Client: My target is a DUF2023 domain-containing protein from Pyramidobacter, possibly just one domain of it: MEVFRHHIYEFKKGLRNLILHTAPLGDVPEIERTLQAQGIAYRLAYLKNGHVNVFFGSSDCIRVLEIIGKNNLCDFTKEEDFILGIMLGYGRLEECRRFISLSPRGAAESCAAD

The starting design is this antibody Fv: VH: QVQLQESGPGLVKPSETLSLTCTVSGFSVSDYNLHWVRQAPGKGLEWLGVIPYAVVTRYNTPFTSRLTISVDTSKNQFSLKLSSVTAADTAVYYCAREDYYAVAHWGQGTLVTVSS VL: EIVLTQSPDFQSVTPKEKVTITCRASQSVSYYLHWYQQKPDQSPKLLIKHAMTLMSGIPSRFSGSGSGTDFTLTINSLEAEDAATYYCQQMNEYPYTFGQGTKLEIK

Here is the predicted structure of the unmutated complex.
């Protein structure tokens, strides 16, 4: 929860536009209450290991995730992976290098090792 | 206050098109995923489709050829058209809004009877 | 498409008893399963989203559990007002589907 609150601080300061916070399922009720109370858009992507990926931030960034319409990051094409990396605020050149290195089928082949 | 209200003819003749409108208040139709669900008398809930605010409307498989869901942002309404209806399409029709990835807000429903 | 099978179809229950309703999916839906209550002549009401998250304003006697293919709705101390039909719904993949429903009546 301390990391989650720091991420909210960063978002409110305008330092980040979309945040990915991975949390145990037990934290979800408090996370949802906090985001809803503050009017922050979010999307939950459940993981098999009893954790959840919480995406939150700008409503436009959450809208892009909803357009993609995939709950599993391993199913993202390399174009979708690039869009996500840019939204998360990763380095532009680093994301370009990653895009060039991914196969035409995207992150799905690289995520098979997870 | 979030509200959804279905409206349209309660009686439709076989082979004609069933047309319903959902009028909403308390939110913009352009900001949410909007669903249609129906329930035949004495039967369970049947999901008809969703218009996500993204791009592509999704329909339940048996309806892909005869169902259209659309939005009118200027009137803050969304609608359903079901062509070539039969008696099997007699049901209560609900419009609903997805909230936090579940269908949380429902209209009161409107009965549409398909009869000669 | 994903078929949801509820058990039982119908149950007559004594007030204050514990009630368990199950929902089995034909393939994994992860946690993307919701529970609805529908009273006669009323619209469905969302009780629980994502298998276990109780919606605001829903009494704490309702709870949900499970993931993947097997899910349970529990009413820990049944009240007369809980007589209704209960539906599960998956929203893991299109087309979204409902279970066939479980009707609870009070003895």
């Amino acid at each position: 929860m301390e990391v989650f609150r720091h991420h909210i601080y960063e978002f409110k300061k305008g330092l980040r536009n979309l945040i990915l916070h991975t949390a145990p399922l037990g934290d979800v009720p408090e996370i949802e209450r906090t985001l809803q109370a503050q009017g922050i858009a979010y999307r939950l992507a459940y993981l098999k290991n009893g954790h959840v990926n919480v995406f939150f931030g700008s409503s436009d960034c959450i809208r892009v995730l909803e357009i993609i319409g995939k709950n599993n990051l391993c199913d993202f094409t390399k174009e979708e992976d690039f869009i996500l990396g840019i939204m998360l605020g990763y380095g532009r050149l680093e994301e370009c290098r990653r895009f060039i290195s991914l196969s035409p089928r995207g992150a799905a082949e690289s995520c098979a090792a997870d | 206050q979030v509200q959804l209200q279905e409206s349209g003819p309660g009686l439709v003749k076989p082979s004609e098109t069933l047309s319903l409108t959902c009028t909403v208040s308390g939110f913009s139709v352009s900001d949410y995923n909007l669903h249609w669900v129906r329930q035949a008398p004495g039967k369970g809930l049947e999901w008809l489709g969703v218009i996500p605010y993204a791009v592509v409307t999704r329909y339940n498989t048996p309806f892909t050829s005869r169902l259209t869901i659309s939005v009118d942002t200027s009137k803050n309404q969304f609608s359903l058209k079901l062509s070539s209806v039969t008696a099997a399409d007699t049901a209560v029709y609900y419009c609903a809004r997805e909230d936090y990835y579940a269908v949380a807000h429902w209209g009161q429903g409107t009965l549409v009877t398909v009869s000669s | 498409e994903i078929v949801l099978t509820q058990s039982p179809d119908f149950q007559s229950v004594t007030p204050k008893e514990k009630v368990t309703i199950t929902c089995r999916a034909s393939q994994s839906v992860s946690y993307y399963l919701h529970w609805y209550q529908q009273k006669p002549d009323q619209s469905p009401k969302l009780l629980i989203k994502h298998a276990m998250t109780l919606m605001s304003g829903i009494p704490s006697r309702f709870s949900g559990s499970g993931s993947g293919t097997d899910f349970t709705l529990t009413i820990n101390s049944l009240e007369a007002e809980d007589a209704a039909t209960y539906y599960c719904q998956q929203m893991n993949e299109y087309p979204y589907t409902f279970g066939q429903g479980t009707k609870l009546e009070i003895k």

How does it sit?

Consultant: Every structure and outcome here is computed, and none is measured in a lab. Binder residues carry HC or LC, for heavy or light chain, and numbering is sequential along each chain.

HC Tyr53 rests on the target's helical Arg63 and Glu66, while HC Tyr100 and HC Tyr101 meet the strand around target Tyr42. LC Tyr31, LC Tyr32 and LC His50 surround target Tyr46, and LC Lys49 forms a salt bridge with target Glu32.

Client: What does HC A54D do? That CDR-H2 alanine has no consistent target contact.

Consultant: Predicted affinity falls sharply, and no reliable pose emerges. The added negative charge may be repelled by nearby target Glu66, though no contact confirms that. The start remains the current lead.

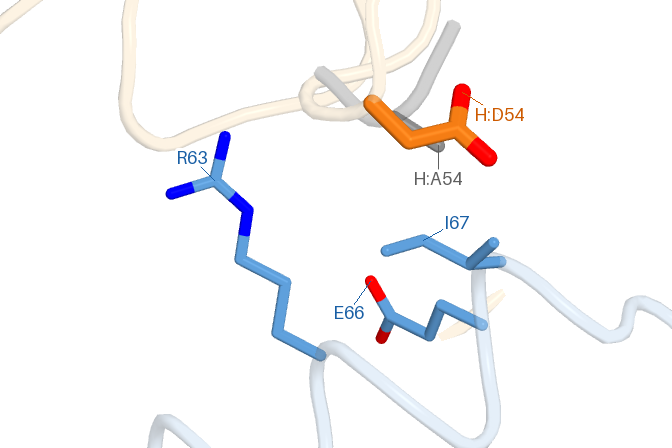
HC A54D overlaid on the earlier pose, with the old side chain gray, the new one orange, and target Arg63, Glu66 and Ile67 blue. These views use one predicted model apiece and draw its polar contacts as dashes; the text counts only contacts that most of the models share.

Client: And HC Y100H, in CDR-H3, where tyrosine lies against target Gln36 and Tyr42?

Consultant: It is predicted to be harmless, but brings no gain and is not kept. Histidine holds both contacts and adds a hydrogen bond to target Tyr42, so a smaller aromatic ring seems sufficient.

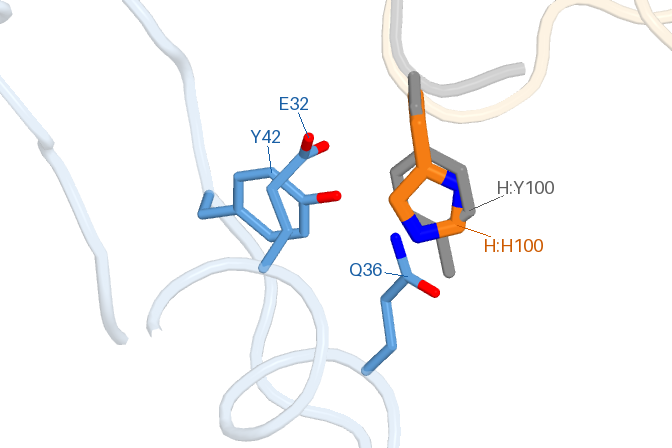
HC Y100H beside target Glu32, Gln36 and Tyr42.

Client: LC Tyr32, in CDR-L1, packs against target Tyr46 and Asn71 and hydrogen-bonds to the Tyr46 backbone. What about LC Y32F?

Consultant: Computed binding goes down steeply, leaving the binder's placement uncertain. Phenylalanine lacks only the hydroxyl, which suggests that the bond to the target backbone is an important anchor.

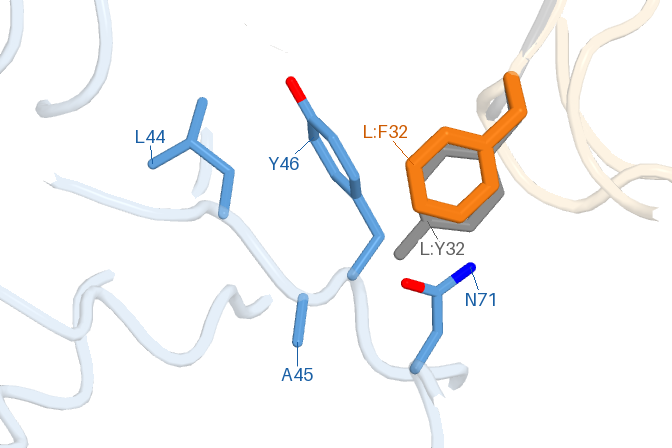
LC Y32F overlaid on the earlier pose, near target Leu44, Ala45, Tyr46 and Asn71.

Client: How does LC Y32H fare, replacing the same tyrosine?

Consultant: It is a much poorer predicted binder than the current lead, with no dependable pose. Histidine can form hydrogen bonds, but it is shorter and probably cannot reach where the tyrosine hydroxyl does.

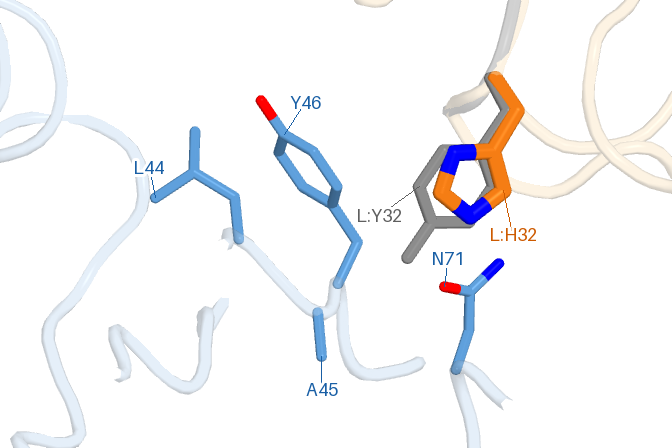
LC Y32H superimposed on the earlier pose, with target Leu44, Ala45, Tyr46 and Asn71.

Client: LC Y32L + LC K49Y changes that tyrosine along with the framework lysine paired with target Glu32. What happens?

Consultant: The pair is computed to be strongly unfavorable, and the complex is poorly defined. Leucine has neither ring nor hydroxyl, and tyrosine cannot form a salt bridge. Either loss could matter, so the lysine's own contribution stays unknown.

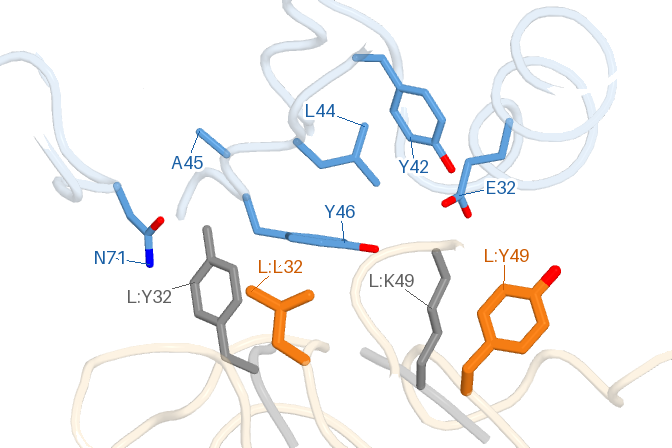
LC Y32L + LC K49Y with target Glu32, Tyr42, Leu44, Tyr46 and Asn71.

Client: What about HC Y53H? This CDR-H2 tyrosine leans on target Arg63 and Glu66, hydrogen-bonding to the latter.

Consultant: Predicted affinity holds about level, so the current lead stays. Histidine gives up target Glu66 but packs against target Arg63 and bonds to it through both side chain and backbone. HC Ala54 also meets that arginine. The gains plausibly offset the loss.

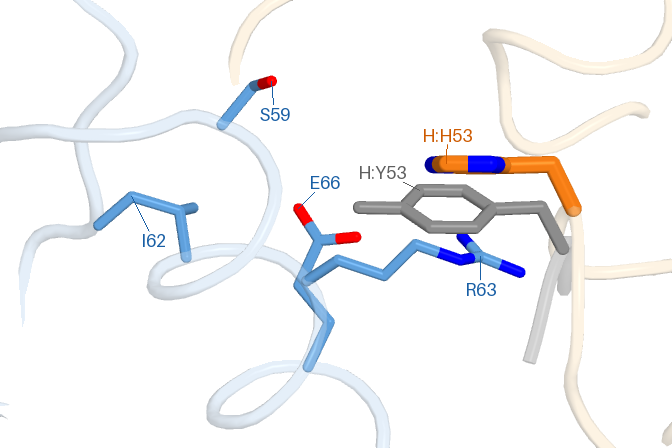
HC Y53H among target Ser59, Ile62, Arg63 and Glu66.

Client: And HC N33Q, at a CDR-H1 asparagine with no stable hold on the target?

Consultant: Computed binding goes up, and this design becomes the current lead. Glutamine is one carbon longer and just grazes target Glu66. Bringing an amide toward that carboxylate may help, although so faint a contact hardly explains the gain.

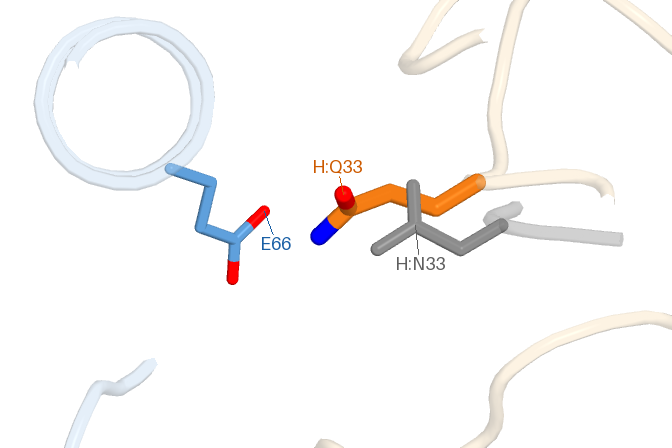
HC N33Q near target Glu66.

Client: LC Thr53, in CDR-L2, brushes target Glu32. What does LC T53E do?

Consultant: It is predicted to be harmful. The glutamate hydrogen-bonds to target Tyr46, and HC Gln33 gains a bond to target Glu66, but the new negative charge sits close to target Glu32. Repulsion probably outweighs the added bonds.

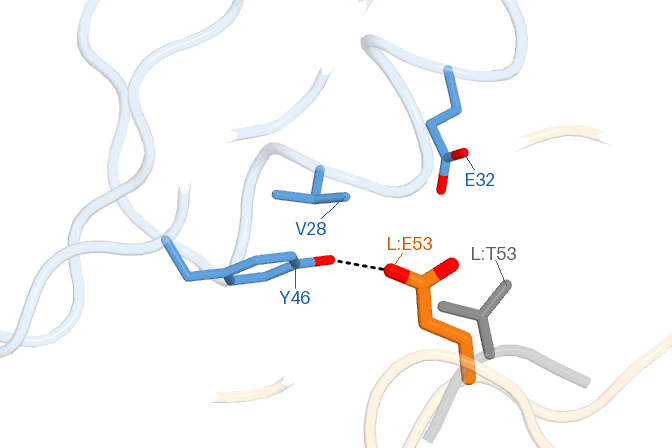
LC T53E beside target Val28, Glu32 and Tyr46.

Client: How about HC D31Q + LC Y31I? In the current lead, the aspartate forms a salt bridge with target Arg63, and the tyrosine covers target Leu25 and Tyr46.

Consultant: Predicted affinity falls a long way, with no trustworthy arrangement to inspect. The design removes a charge from CDR-H1 and a broad ring from CDR-L1, and either or both may be responsible.

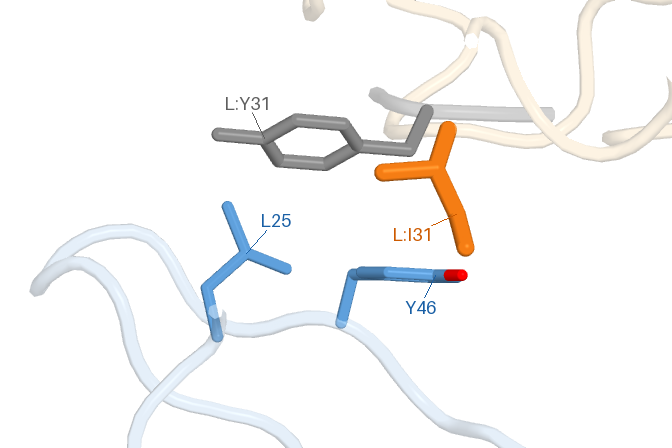
LC Y31I overlaid on the earlier pose, near target Leu25 and Tyr46.

Client: What of HC Y53W? The tyrosine now touches target Ile67 as well as Arg63 and Glu66, and still bonds to that glutamate.

Consultant: This design is a poorer predicted binder. Tryptophan stays against target Arg63 and Glu66 but loses the hydrogen bond and the Ile67 contact. Since histidine finds replacement bonds and is tolerated, polar bonding to this helix seems to matter more than ring size.

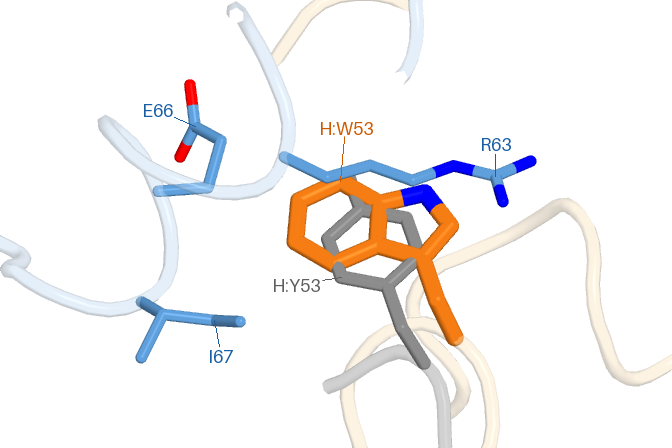
HC Y53W with target Arg63, Glu66 and Ile67.

Client: And LC Y31R alone, replacing the ring that lies on target Leu25 and Tyr46?

Consultant: That is computed to be highly unfavorable, and the binder has no clear placement. A flexible, charged arginine is likely a poor substitute for an aromatic ring on this largely nonpolar patch.

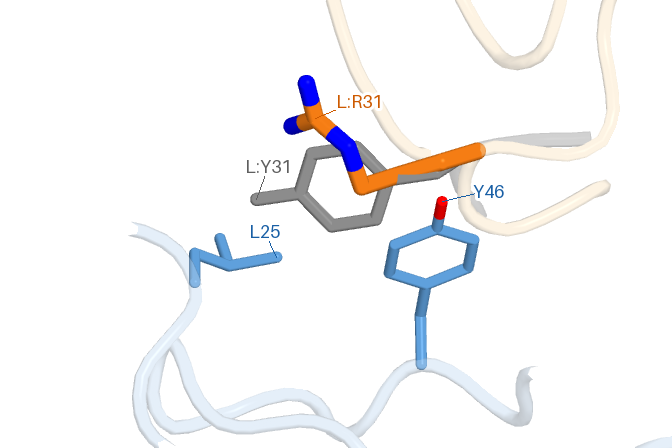
LC Y31R near target Leu25 and Tyr46.

Client: In HC S30G + LC M52F, the old serine skims target Arg63, and the old methionine skims target Leu25 and Tyr46. How does that compare?

Consultant: Predicted affinity rises, and both edits join HC N33Q in the current lead. Glycine stays in marginal contact with target Arg63, while phenylalanine settles against target Tyr46. Aromatic packing is a plausible cause, but neither edit appears alone, so the credit cannot be assigned.

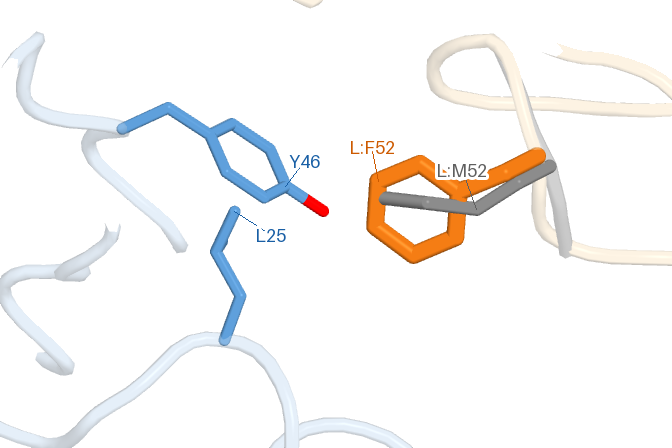
LC M52F beside target Leu25 and Tyr46.

Client: HC Arg58, in CDR-H2, hydrogen-bonds to the backbone of target Ile67. What about HC R58K?

Consultant: Computed binding is essentially unchanged, and arginine stays. The shorter lysine makes no lasting target contact, suggesting that this bond contributes little here.

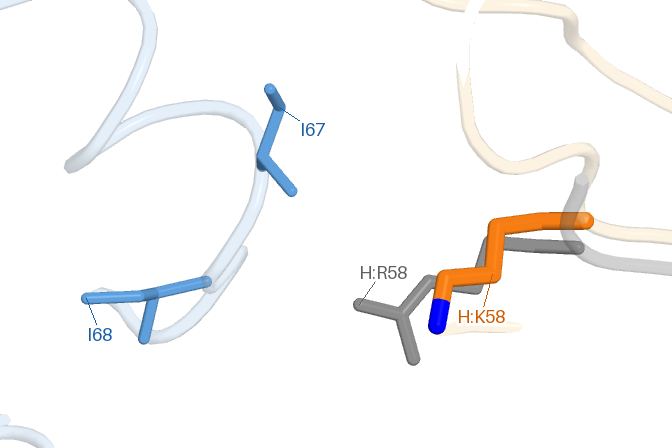
HC R58K near target Ile67 and Ile68.

Client: And LC H50W + LC N92S? The CDR-L2 histidine packs against and hydrogen-bonds to target Tyr46. The CDR-L3 asparagine bonds to target Asn71 through backbone and side chain.

Consultant: Together they are predicted to be very harmful, and no convincing pose remains. Tryptophan may crowd the space around target Tyr46, and serine may fall short of target Asn71, but their effects cannot be separated.

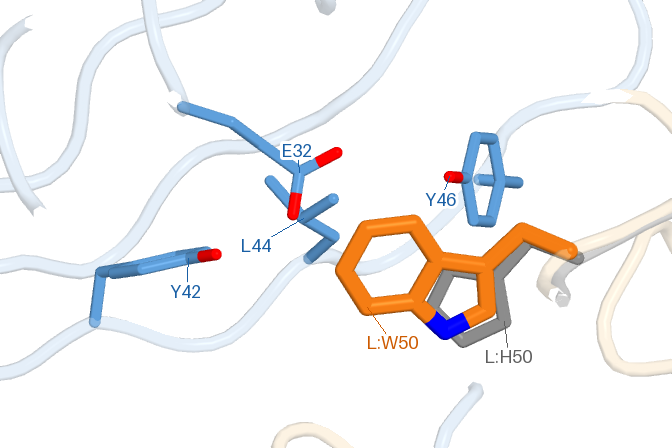
LC H50W superimposed on the earlier pose, with target Glu32, Tyr42, Leu44 and Tyr46.

Client: HC Tyr101, in CDR-H3, packs against target Tyr42, Arg43 and Glu66, bonding to the backbones of the first two and to the glutamate. What does HC Y101K do?

Consultant: Predicted affinity hardly moves, so the current lead stands. Lysine loses those contacts and puts a positive charge near target Arg43, while HC Glu98 approaches the like-charged target Glu66. HC Tyr53 loses its bond to that glutamate as HC Gln33 gains one, and HC Val55 and HC Arg58 let go of target Ile67. These mostly adverse changes do not explain the tie.

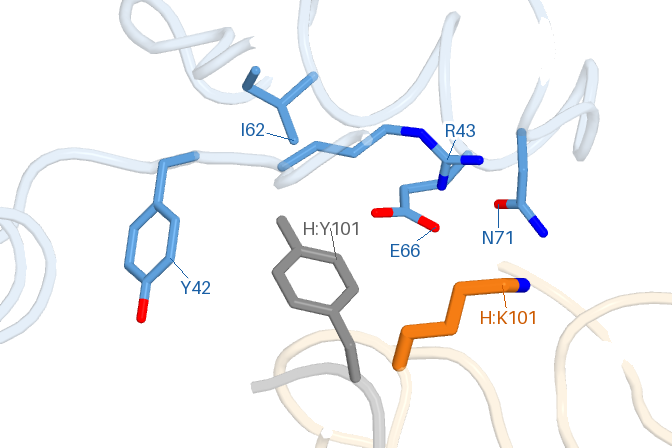
HC Y101K among target Tyr42, Arg43, Ile62, Glu66 and Asn71.

Client: And HC Y101Q, replacing the same tyrosine with the same contacts?

Consultant: Computed binding goes up greatly, making this the current lead. Glutamine fits against target Arg43 and Leu44 and hydrogen-bonds to the Leu44 backbone. HC Gln33 gains a bond to target Glu66, HC Arg58 gains one to the target Ile68 backbone, and LC His50 reaches target Leu44. A slim, neutral amide may suit the strand and let neighboring loops settle closer. Lysine also sheds the ring's bulk, but its charge could cancel that benefit.

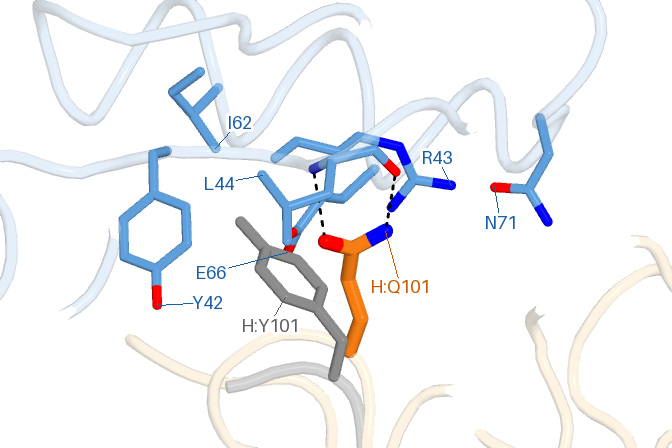
HC Y101Q among target Tyr42, Arg43, Leu44, Glu66 and Asn71.

Client: What about LC Y94W, where the CDR-L3 tyrosine lightly touches target Glu66 and Gly69?

Consultant: It is computed to be neutral and is not carried forward. Tryptophan rests on target Gly69, but the backbone hydrogen bonds linking HC Arg58 with target Ile68 and LC Met91 with target Asn71 disappear. The exchange appears roughly even.

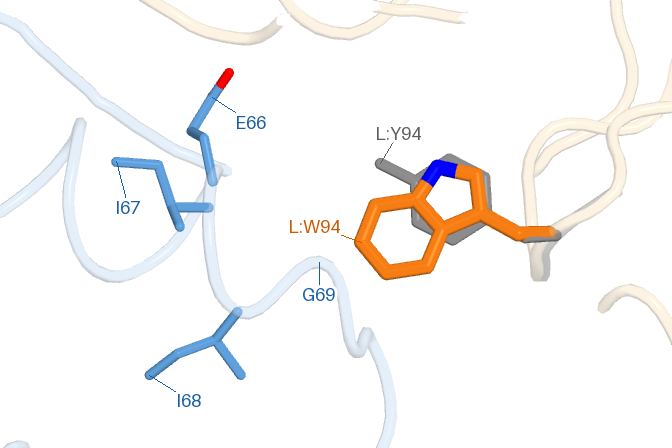
LC Y94W beside target Glu66, Ile67, Ile68 and Gly69.

Client: Which design comes out best overall?

Consultant: The one carrying HC S30G + HC N33Q + HC Y101Q + LC M52F. It is a far better predicted binder than the start, with a confidently modelled interface: VH: QVQLQESGPGLVKPSETLSLTCTVSGFSVGDYQLHWVRQAPGKGLEWLGVIPYAVVTRYNTPFTSRLTISVDTSKNQFSLKLSSVTAADTAVYYCAREDYQAVAHWGQGTLVTVSS VL: EIVLTQSPDFQSVTPKEKVTITCRASQSVSYYLHWYQQKPDQSPKLLIKHAFTLMSGIPSRFSGSGSGTDFTLTINSLEAEDAATYYCQQMNEYPYTFGQGTKLEIK

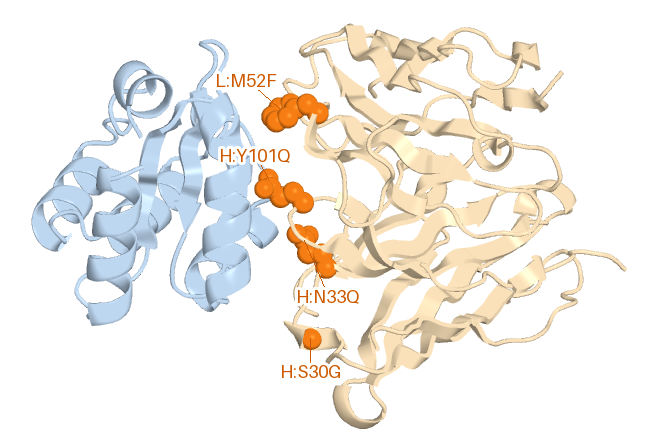
The whole final complex, with the target pale blue, the binder pale orange, and side chains that differ from the start as orange spheres.

Client: So what does this target want from a binder?

Consultant: The predictions favor rings around target Tyr46: LC Tyr31, LC His50, LC Phe52 and especially LC Tyr32, whose hydroxyl can bond to the strand backbone. Along the same strand, they favor a neutral amide at HC 101, reaching target Leu44, and tyrosine or histidine at HC 100.

On the helix bearing target Arg63 and Glu66, they favor glutamine at HC 33 and a ring that makes hydrogen bonds at HC 53. The best design also pairs HC Asp31 with target Arg63 and LC Lys49 with target Glu32, and holds target Asn71 through backbone bonds with LC Met91 and LC Asn92, though no edit isolates those contacts. HC 58 and LC 94 tolerate conservative swaps.

The predictions argue against acidic side chains at HC 54 and LC 53, near the target's glutamates, against tryptophan at HC 53, and against giving up the tyrosines at LC 31 and LC 32.